# Side-chain changes at a nanobody interface with a DUF4177 protein

The surface covered by the starting nanobody consisted of β-strands and adjoining loops, where exposed arginines lay beside a small hydrophobic patch. It belonged to the target, a DUF4177 domain-containing protein from Chloroflexota. All structures and binding outcomes described here were computed, not measured.

Target sequence: MAATRWLYATVDFIREKAQVTVLMPNGDHRVTAVESEDEAFTVIAQMGSEGWELTGAEQQVRTRVLIEATYTDFRRLWFKKPIDG

Starting nanobody: QVQLVESGGGLVQAGGSLRLSCAVSGRISDNDVLGWFRQAPGKEREFVAGIDGDDGKTYVADSAKGRFTISRDNAKNSVYLQMDSLKPEDTALYYCAAEILVWDYGRGDWVDKLYWGQGTQVTVSS

This is the structural model for those sequences.
């Protein structure tokens, strides 16, 4: 039997918006913009129905050098989904 | 590849006005920060104004408050600096700058990257 292989994605909450990034096995990526946090939760529910499993969460700190501002309202959720052979 | 191209500089009399424009080649988003810096001969480059696209909040250096206004037009991928009541001490090379979230293939992740234009000269005669 082949070992389970995984497709990975993140949902990044960026201020009042979000984006979904799917990491491709070839080192590429696909990104989908999400226009609000409320919509992001809907997207997450859809991801679950499609077989994505939440595997981790982290707070991100981003510093904007141009305006000398630091934001702590960035968060990342990690997801995985099996790639069945 | 992101490139920034400034325009609108020139020679103007004290008390006059200029509008600087910066065209950004490539996609910019509401989450990006755009701004203007300047550097006079023999001085360090200094912040003039910045704009955060997400909430539209603007930041203006104390030396320019009430005189300079920054704005952006996301449909045109452009940022502007309206400079009014110009003074000889405003003479400098003005740089457009952008802090943009881009995909870094070496890291396999998103990173904030800082981009600078080549600058446009503003000269204010007394």
């Amino acid at each position: 039997m082949a070992a389970t292989r995984w497709l990975y994605a993140t949902v990044d909450f960026i201020r009042e918006k979000a984006q979904v990034t799917v990491l491709m096995p070839n080192g590429d990526h696909r990104v989908t913009a999400v226009e609000s946090e409320d919509e992001a939760f809907t997207v997450i529910a859809q991801m679950g129905s499609e077989g994505w499993e939440l595997t981790g969460a982290e707070q991100q700190v981003r510093t904007r050098v141009l305006i000398e501002a630091t934001y702590t309202d960035f968060r990342r959720l990690w997801f995985k989904k099996p790639i069945d052979g | 590849q992101v490139q920034l191209v400034e325009s609108g500089g020139g020679l103007v009399q004290a008390g006059g006005s200029l509008r600087l424009s910066c065209a950004v080649s490539g996609r910019i988003s509401d989450n990006d920060v755009l701004g203007w810096f300047r550097q006079a001969p023999g001085k360090e480059r200094e912040f003039v104004a910045g704009i955060d696209g997400d909430d539209g909040k603007t930041y203006v250096a104390d030396s320019a408050k009430g005189r300079f206004t920054i704005s952006r037009d996301n449909a045109k991928n452009s940022v502007y600096l309206q400079m009014d009541s110009l003074k000889p001490e405003d003479t400098a090379l003005y740089y457009c700058a952008a802090e943009i979230l881009v995909w870094d293939y070496g890291r396999g992740d998103w990173v904030d990257k800082l981009y600078w234009g080549q600058g446009t000269q503003v000269t204010v005669s007394s």

Residues were numbered sequentially along each chain, not by an antibody scheme. Each mutant was built from and compared with the working design, the best obtained so far, which was initially the starting nanobody.

## CDR1 and the aromatic residues of CDR3

The predicted outcome of D30N+V33L+L101F for engagement of the target was a loss. In CDR1, Asp30 had formed a salt bridge with target Lys17, and Val33 had rested against target Arg64, Leu66 and Ile67, while Leu101 in CDR3 made only marginal contact. The missing charge or added bulk may have been responsible, but the mutant could not be placed reliably.

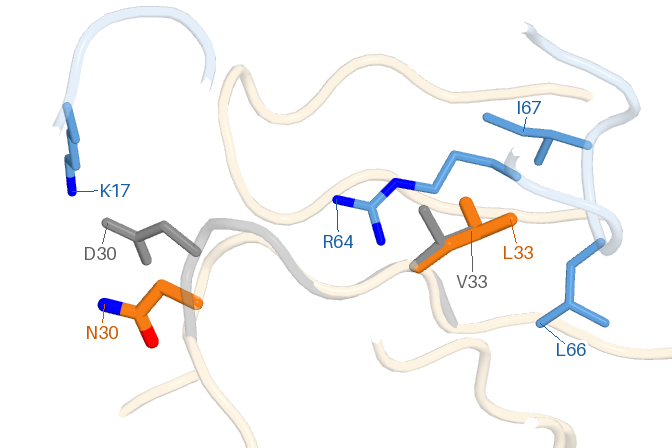
V33L and D30N, overlaid on the earlier pose near target Lys17, Arg64, Leu66 and Ile67, with old side chains gray, new ones orange and target residues blue. These views use one predicted model apiece and draw its polar contacts as dashes; some don't hold up in repeat predictions, and the text doesn't count them.

Binding-wise, the Y105W mutant was predicted to be severely impaired. Tyr105 in CDR3 had lain against target Asp28 and hydrogen-bonded to it. Tryptophan is larger and lacks the hydroxyl, so it may have fitted poorly, although no dependable complex was available to show this.

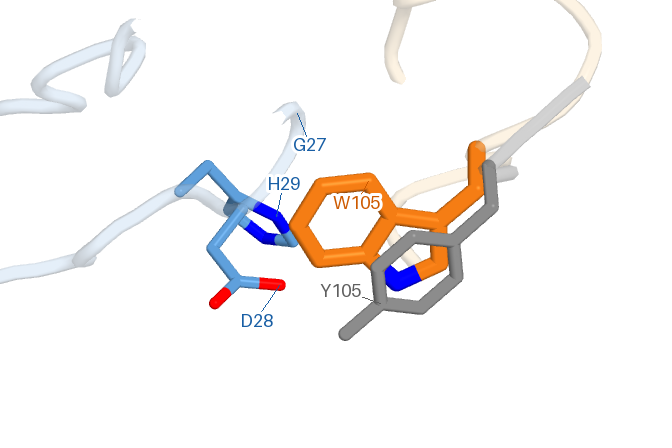
Y105W beside target Gly27, Asp28 and His29.

The N31R+W110L+L114W mutant showed greatly reduced binding in the model. Binder Asn31 had touched target Ile14 and made a backbone hydrogen bond to Arg64. In CDR3, Trp110 had hydrogen-bonded to target Thr21 and covered His29 and Val31, while Leu114 met target Leu66. A leucine side chain cannot donate the indole's hydrogen bond, and arginine brought positive charge toward a basic region. With the new pose uncertain, neither explanation could be checked.

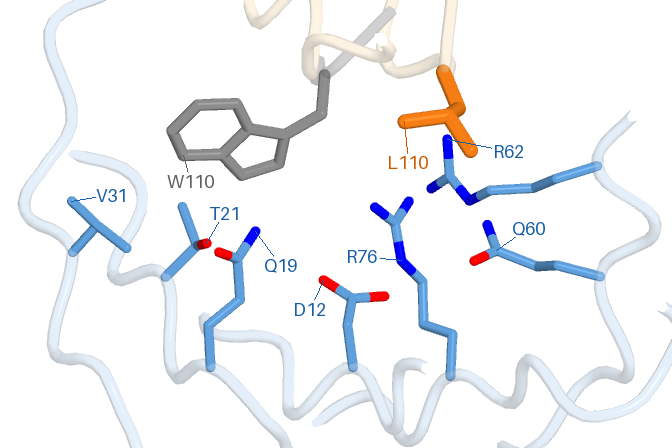
W110L superimposed on the earlier pose, among target residues including Gln19, Thr21 and Val31.

With W103Y+G106S+W110Y in place, the target was predicted to be engaged less well than by the working design. Binder Trp103 had covered target Thr21, Leu23 and His29, hydrogen-bonding to the histidine, whereas Gly106 had no persistent partner. Replacing both tryptophans with smaller rings plausibly reduced coverage of the strands, but the mutant gave no trustworthy pose.

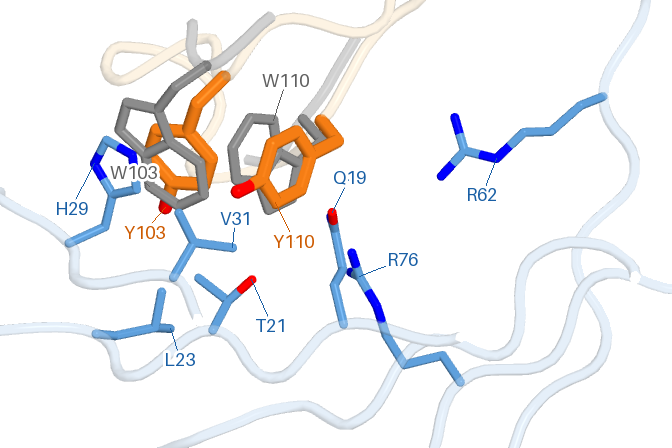
W110Y and W103Y on the earlier pose, near target Thr21, Leu23, His29 and Val31.

With N31E+D109W installed, the nanobody was expected to be an inferior binder. Its orientation was unresolved, but tryptophan could not preserve the salt bridge between CDR3 Asp109 and target Arg76. Glutamate also placed a longer, charged side chain where binder Asn31 had met the nonpolar target Ile14.

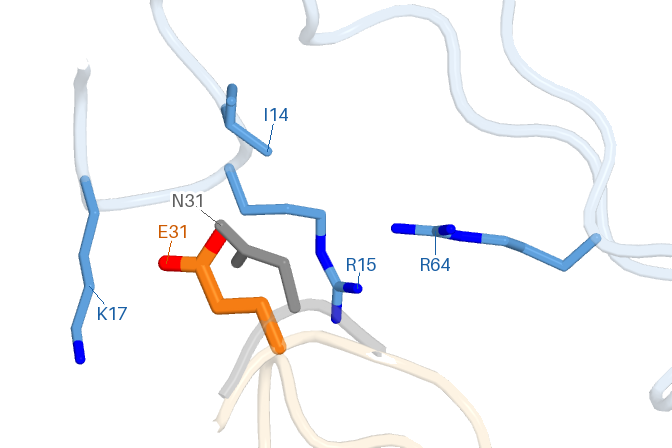
N31E on the earlier pose, with target Ile14, Arg15, Lys17 and Arg64.

In the model, Y105N+W110Y seemed unfavorable to binding. Both replacements could still form hydrogen bonds, but they may not have reproduced the reach of binder Tyr105 to target Asp28, or of binder Trp110 to target Thr21. Their actual contacts could not be established.

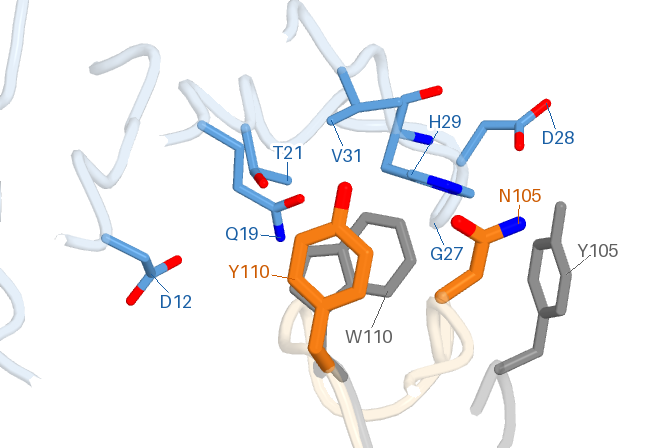
W110Y and Y105N overlaid on the earlier pose, near target Thr21, Asp28, His29 and Val31.

## The target's Arg15 loop and neighboring strands

The computed outcome of N31L+L114K for target engagement was essentially no change. Binder Leu31 only grazed target Arg15, and Lys114 gave up the leucine's contact with target Leu66. As the pose shifted, binder Trp103 lost its hydrogen bond to target His29, but binder Asp32 gained salt bridges with target Arg15 and Arg64, perhaps offsetting the losses. The changes were not retained.

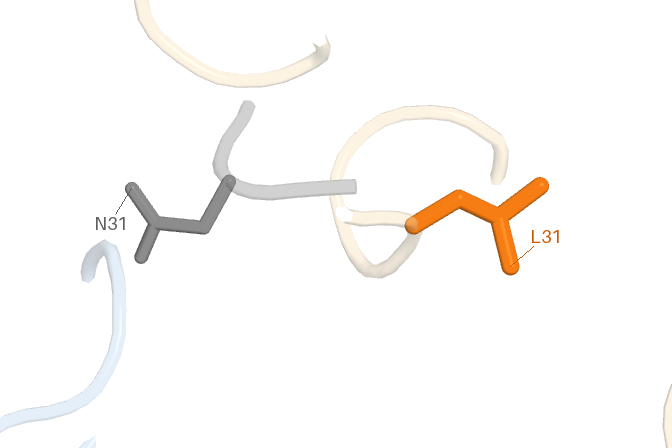
N31L, with the old binder superimposed on the new pose and no target residue near enough to draw.

In predicted binding, the N31D+L101V+Y105N mutant was impaired. In a shifted pose, binder Asp31 hydrogen-bonded to the backbone of target Glu16 but sat near its negative charge, and binder Val101 leaned on target Arg15 and Lys17. Binder Asn105 found no lasting partner, Asp30 lost target Lys17, and Trp103 left target Thr21 and Leu23. These costs apparently outweighed the gains, which included new salt bridges to target Arg15 and Arg64.

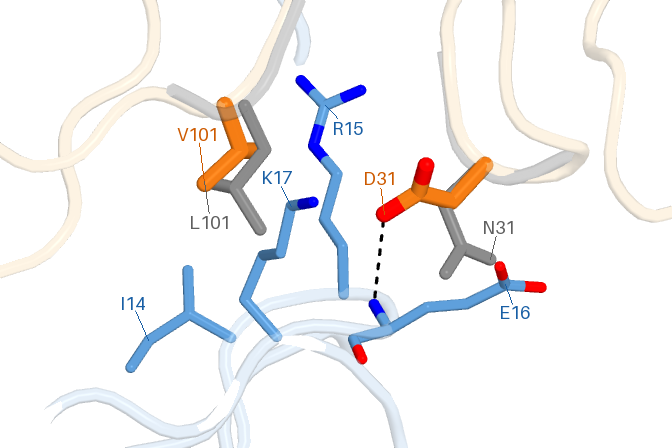
N31D and L101V beside target Ile14, Arg15, Glu16 and Lys17, with the old binder overlaid on the new pose.

The N31D+D54Y mutant showed roughly unchanged predicted binding. In CDR2, Tyr54 still lay against target Arg15 but lacked the aspartate's salt bridge, and binder Asp31 again approached the like-charged target Glu16. The pose moved, separating binder Asp30 from target Lys17 while pairing binder Asp52 with target Arg64 and binder Ser29 with Glu16. The exchanges appeared to cancel, and the working design stood.

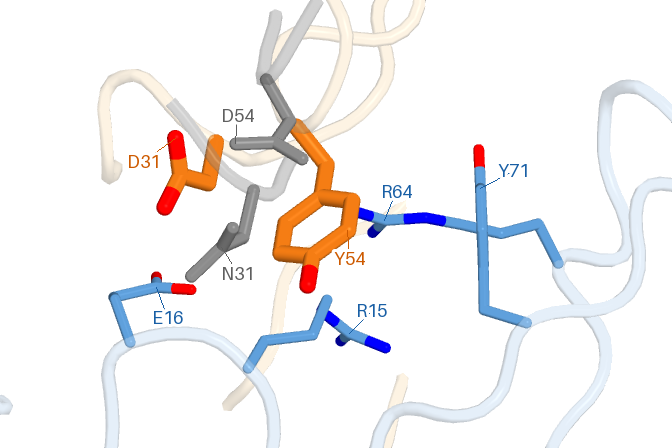
N31D and D54Y near target Arg15, Glu16, Arg64 and Tyr71, with the old binder overlaid on the new pose.

With E99D+W103Y+W110Y in place, modelled engagement was far worse than for the working design. Glu99 in CDR3 had hydrogen-bonded to the backbone of target Val65 and Leu66. Such bonds demand precise geometry, and aspartate, shorter by one methylene, may have fallen short. However, both tryptophans were also replaced and no reliable pose emerged, so the cost of E99D alone remained uncertain.

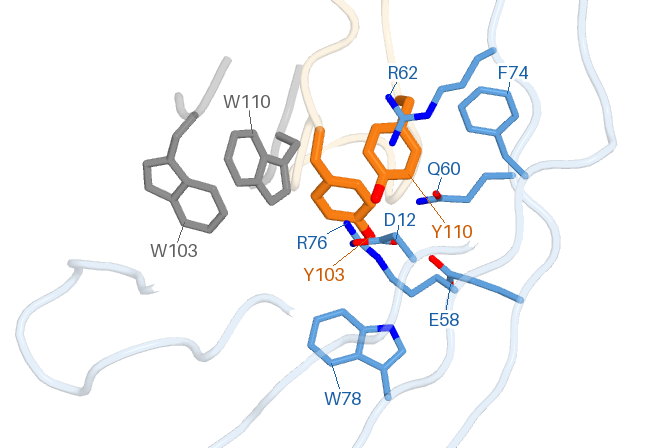
W110Y and W103Y on the earlier pose, with target residues including Gln60, Arg62, Phe74 and Arg76.

With D54S+G108W installed, the nanobody was predicted to be an equivalent binder. Binder Ser54 kept contact with target Arg15 without the salt bridge. In CDR3, Gly108 had only brushed target Leu23, whereas Trp108 settled against Leu23 and Gly27. The added packing may have balanced the lost charge pair, or neither may have mattered much. Neither change was carried forward.

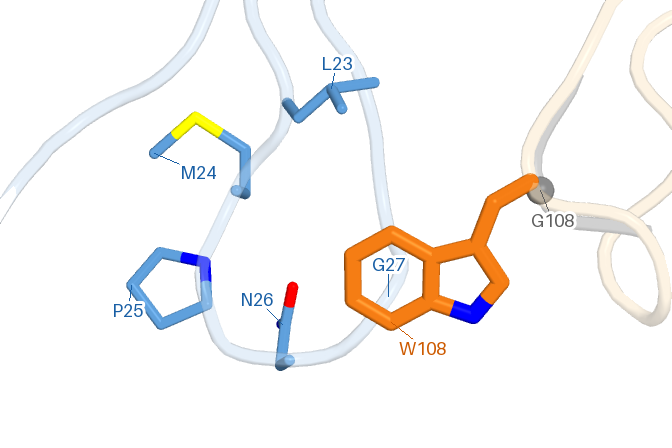
G108W beside the target segment from Leu23 to Gly27.

When placed in the working design, D54L+L101V seemed unfavorable to computed binding. Leucine put a purely nonpolar group where binder Asp54 had paired with target Arg15, and valine shortened a marginal contact residue. Other mutants had tolerated losing that salt bridge, and without a credible pose the decline went unexplained.

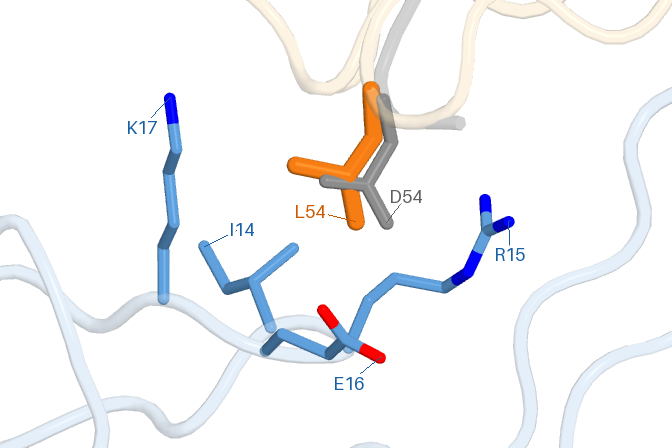
D54L on the earlier pose, near target Ile14, Arg15, Glu16 and Lys17.

## The CDR3 tip and the CDR2 edge

The predicted outcome of Y105D+G108L+D109E for target engagement was an improvement, and this mutant became the working design. Where binder Tyr105 had met target Asp28, Asp105 hydrogen-bonded to target His29. Binder Leu108 also lay against His29, supplying a surface that glycine lacked, and made a backbone hydrogen bond to target Arg76, which binder Glu109 now scarcely reached. Binder Trp103 gained target Gln19 and Val31, although binder Asp30 lost its salt bridge. Better seating of CDR3 on the strands was a plausible cause, but no single change could be credited.

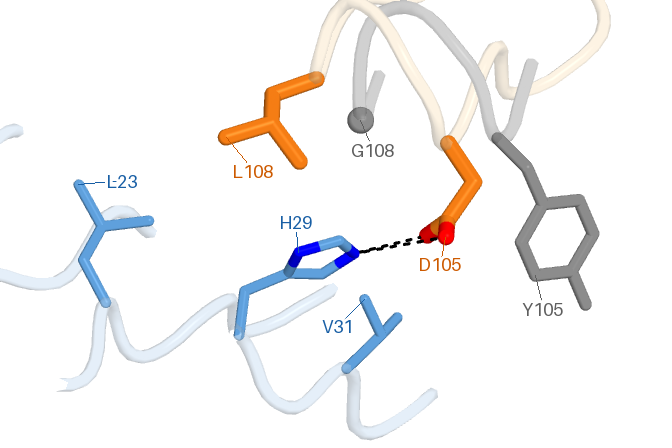
Y105D and G108L near target Leu23, His29 and Val31, with the old binder overlaid on the new pose.

Binding-wise, the D54Y mutant was predicted to be improved, and it was carried forward. Binder Tyr54 exchanged the salt bridge to target Arg15 for packing against both Arg15 and Glu16. A neutral ring may have suited these oppositely charged neighbors in this pose. The same change had brought no net gain alongside N31D in the starting nanobody, suggesting that its value depended on context.

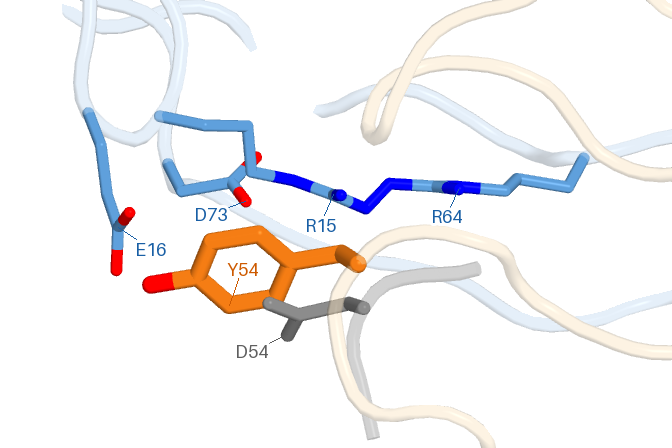
D54Y with target Arg15, Glu16, Arg64 and Asp73.

The R107S mutant showed essentially unchanged binding in the model. Neither arginine nor serine at this CDR3 position maintained contact with the target, which probably explained the indifference to size and charge. Arg107 was kept.

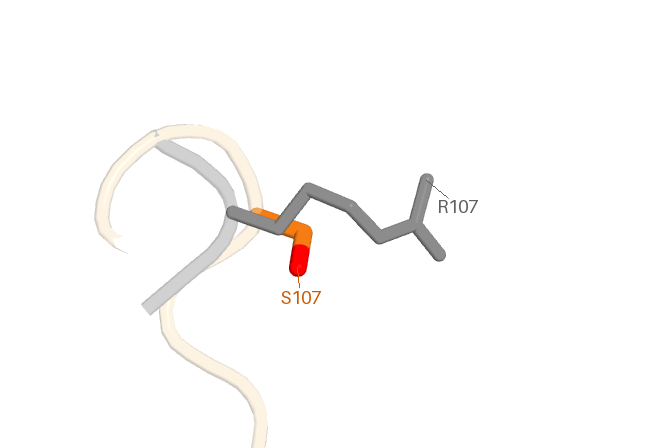
R107S, with no target residue close enough to appear.

## The target's Ile67 loop and Gln19 strand

With V33Q+Y54S in place, the target was predicted to be engaged better than by the working design, which this mutant replaced. Binder Gln33 preserved valine's packing against target Arg64, Leu66 and Ile67, and added hydrogen bonds to the Ile67 backbone and Thr70, as its longer, amide-tipped side chain allowed. Binder Ser54 no longer held the target. The pose shifted, giving binder Ser29 and Asn31 hydrogen bonds to target Glu16, while binder Asp52 lost its bridge to target Arg15 and binder Asp105 its bond to target His29. Glutamine offered an attractive explanation, but its effect was not separated from that of serine.

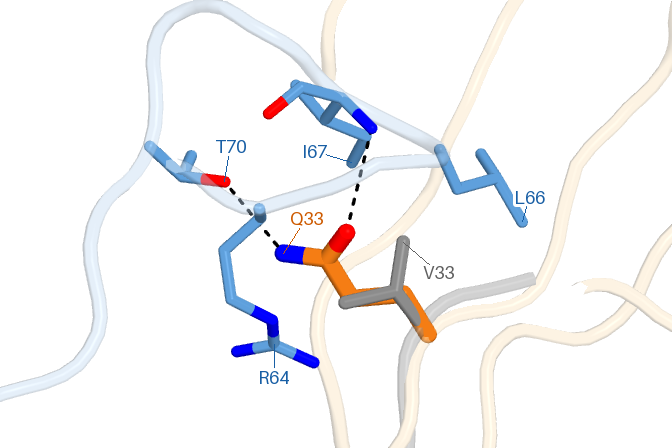
V33Q among target Arg64, Leu66, Ile67 and Thr70, with the old binder overlaid on the new pose.

With D52N+W103F+L108Y installed, the nanobody was expected to be an inferior binder. Binder Trp103 had spanned target Gln19, Val31 and Ala33, whereas the smaller Phe103 reached only Ala33. Binder Tyr108 kept the backbone hydrogen bond to target Gln19 but traded Val31 for Lys17, Ala33 and a hydrogen bond to Glu35. Binder position 52 remained peripheral, and Trp110 lost its hold on target Lys17 and Ala18. Poorer coverage of the strands probably outweighed the new contacts, and the changes were discarded.

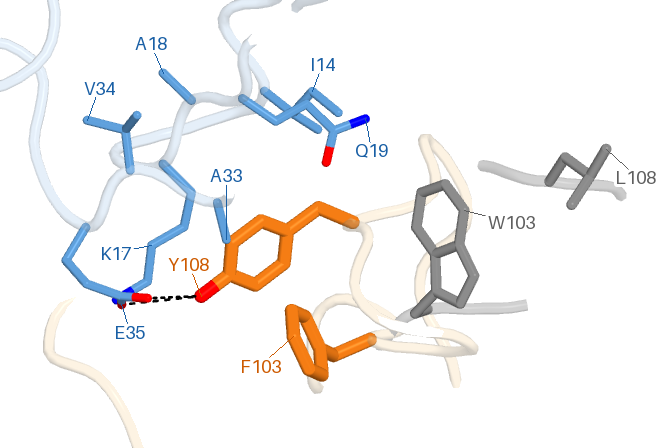
L108Y and W103F near target Lys17, Gln19, Ala33 and Glu35, with the old binder overlaid on the new pose.

## The interface as a whole

The best design carried V33Q+D54S+Y105D+G108L+D109E relative to the start. It was predicted to bind far better than the starting nanobody, and its interface was modelled with confidence.

Final sequence: QVQLVESGGGLVQAGGSLRLSCAVSGRISDNDQLGWFRQAPGKEREFVAGIDGSDGKTYVADSAKGRFTISRDNAKNSVYLQMDSLKPEDTALYYCAAEILVWDDGRLEWVDKLYWGQGTQVTVSS

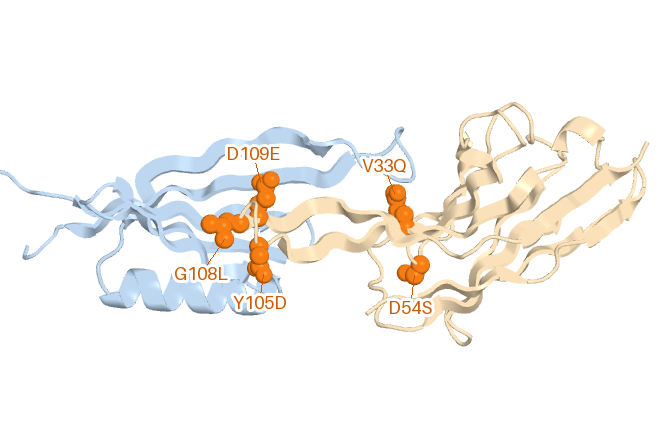
The final complex, with the target pale blue, the binder pale orange and side chains differing from the start shown as orange spheres.

The predictions favored a binder that combined nonpolar packing with backbone hydrogen bonds on the target loop from Arg64 to Thr70. Binder Phe37, Phe47, Tyr59 and Leu114 supplied aromatic or aliphatic surface, while the long polar side chains of Gln33 and Glu99 reached the loop's backbone. On the target strands around Gln19, Val31 and Ala33, the favored arrangement had tryptophans at binder positions 103 and 110 and leucine at 108. Around the target's charged loop, binder Asp32 and Asp112 paired with target Arg15, binder Leu101 packed alongside, and the neutral binder residues Ser29 and Asn31 hydrogen-bonded to target Glu16.

Binder position 107 tolerated serine, and the preference at 54 depended on context. The predictions argued against tryptophan at 105 and against every combination that shrank Trp103, Trp110 or Glu99, although those reductions were never tested singly. No mutant replacing Asn31 improved. Overall, the predictions favored preserving broad aromatic coverage of the strands and hydrogen bonds to the loop backbone over keeping any particular starting salt bridge.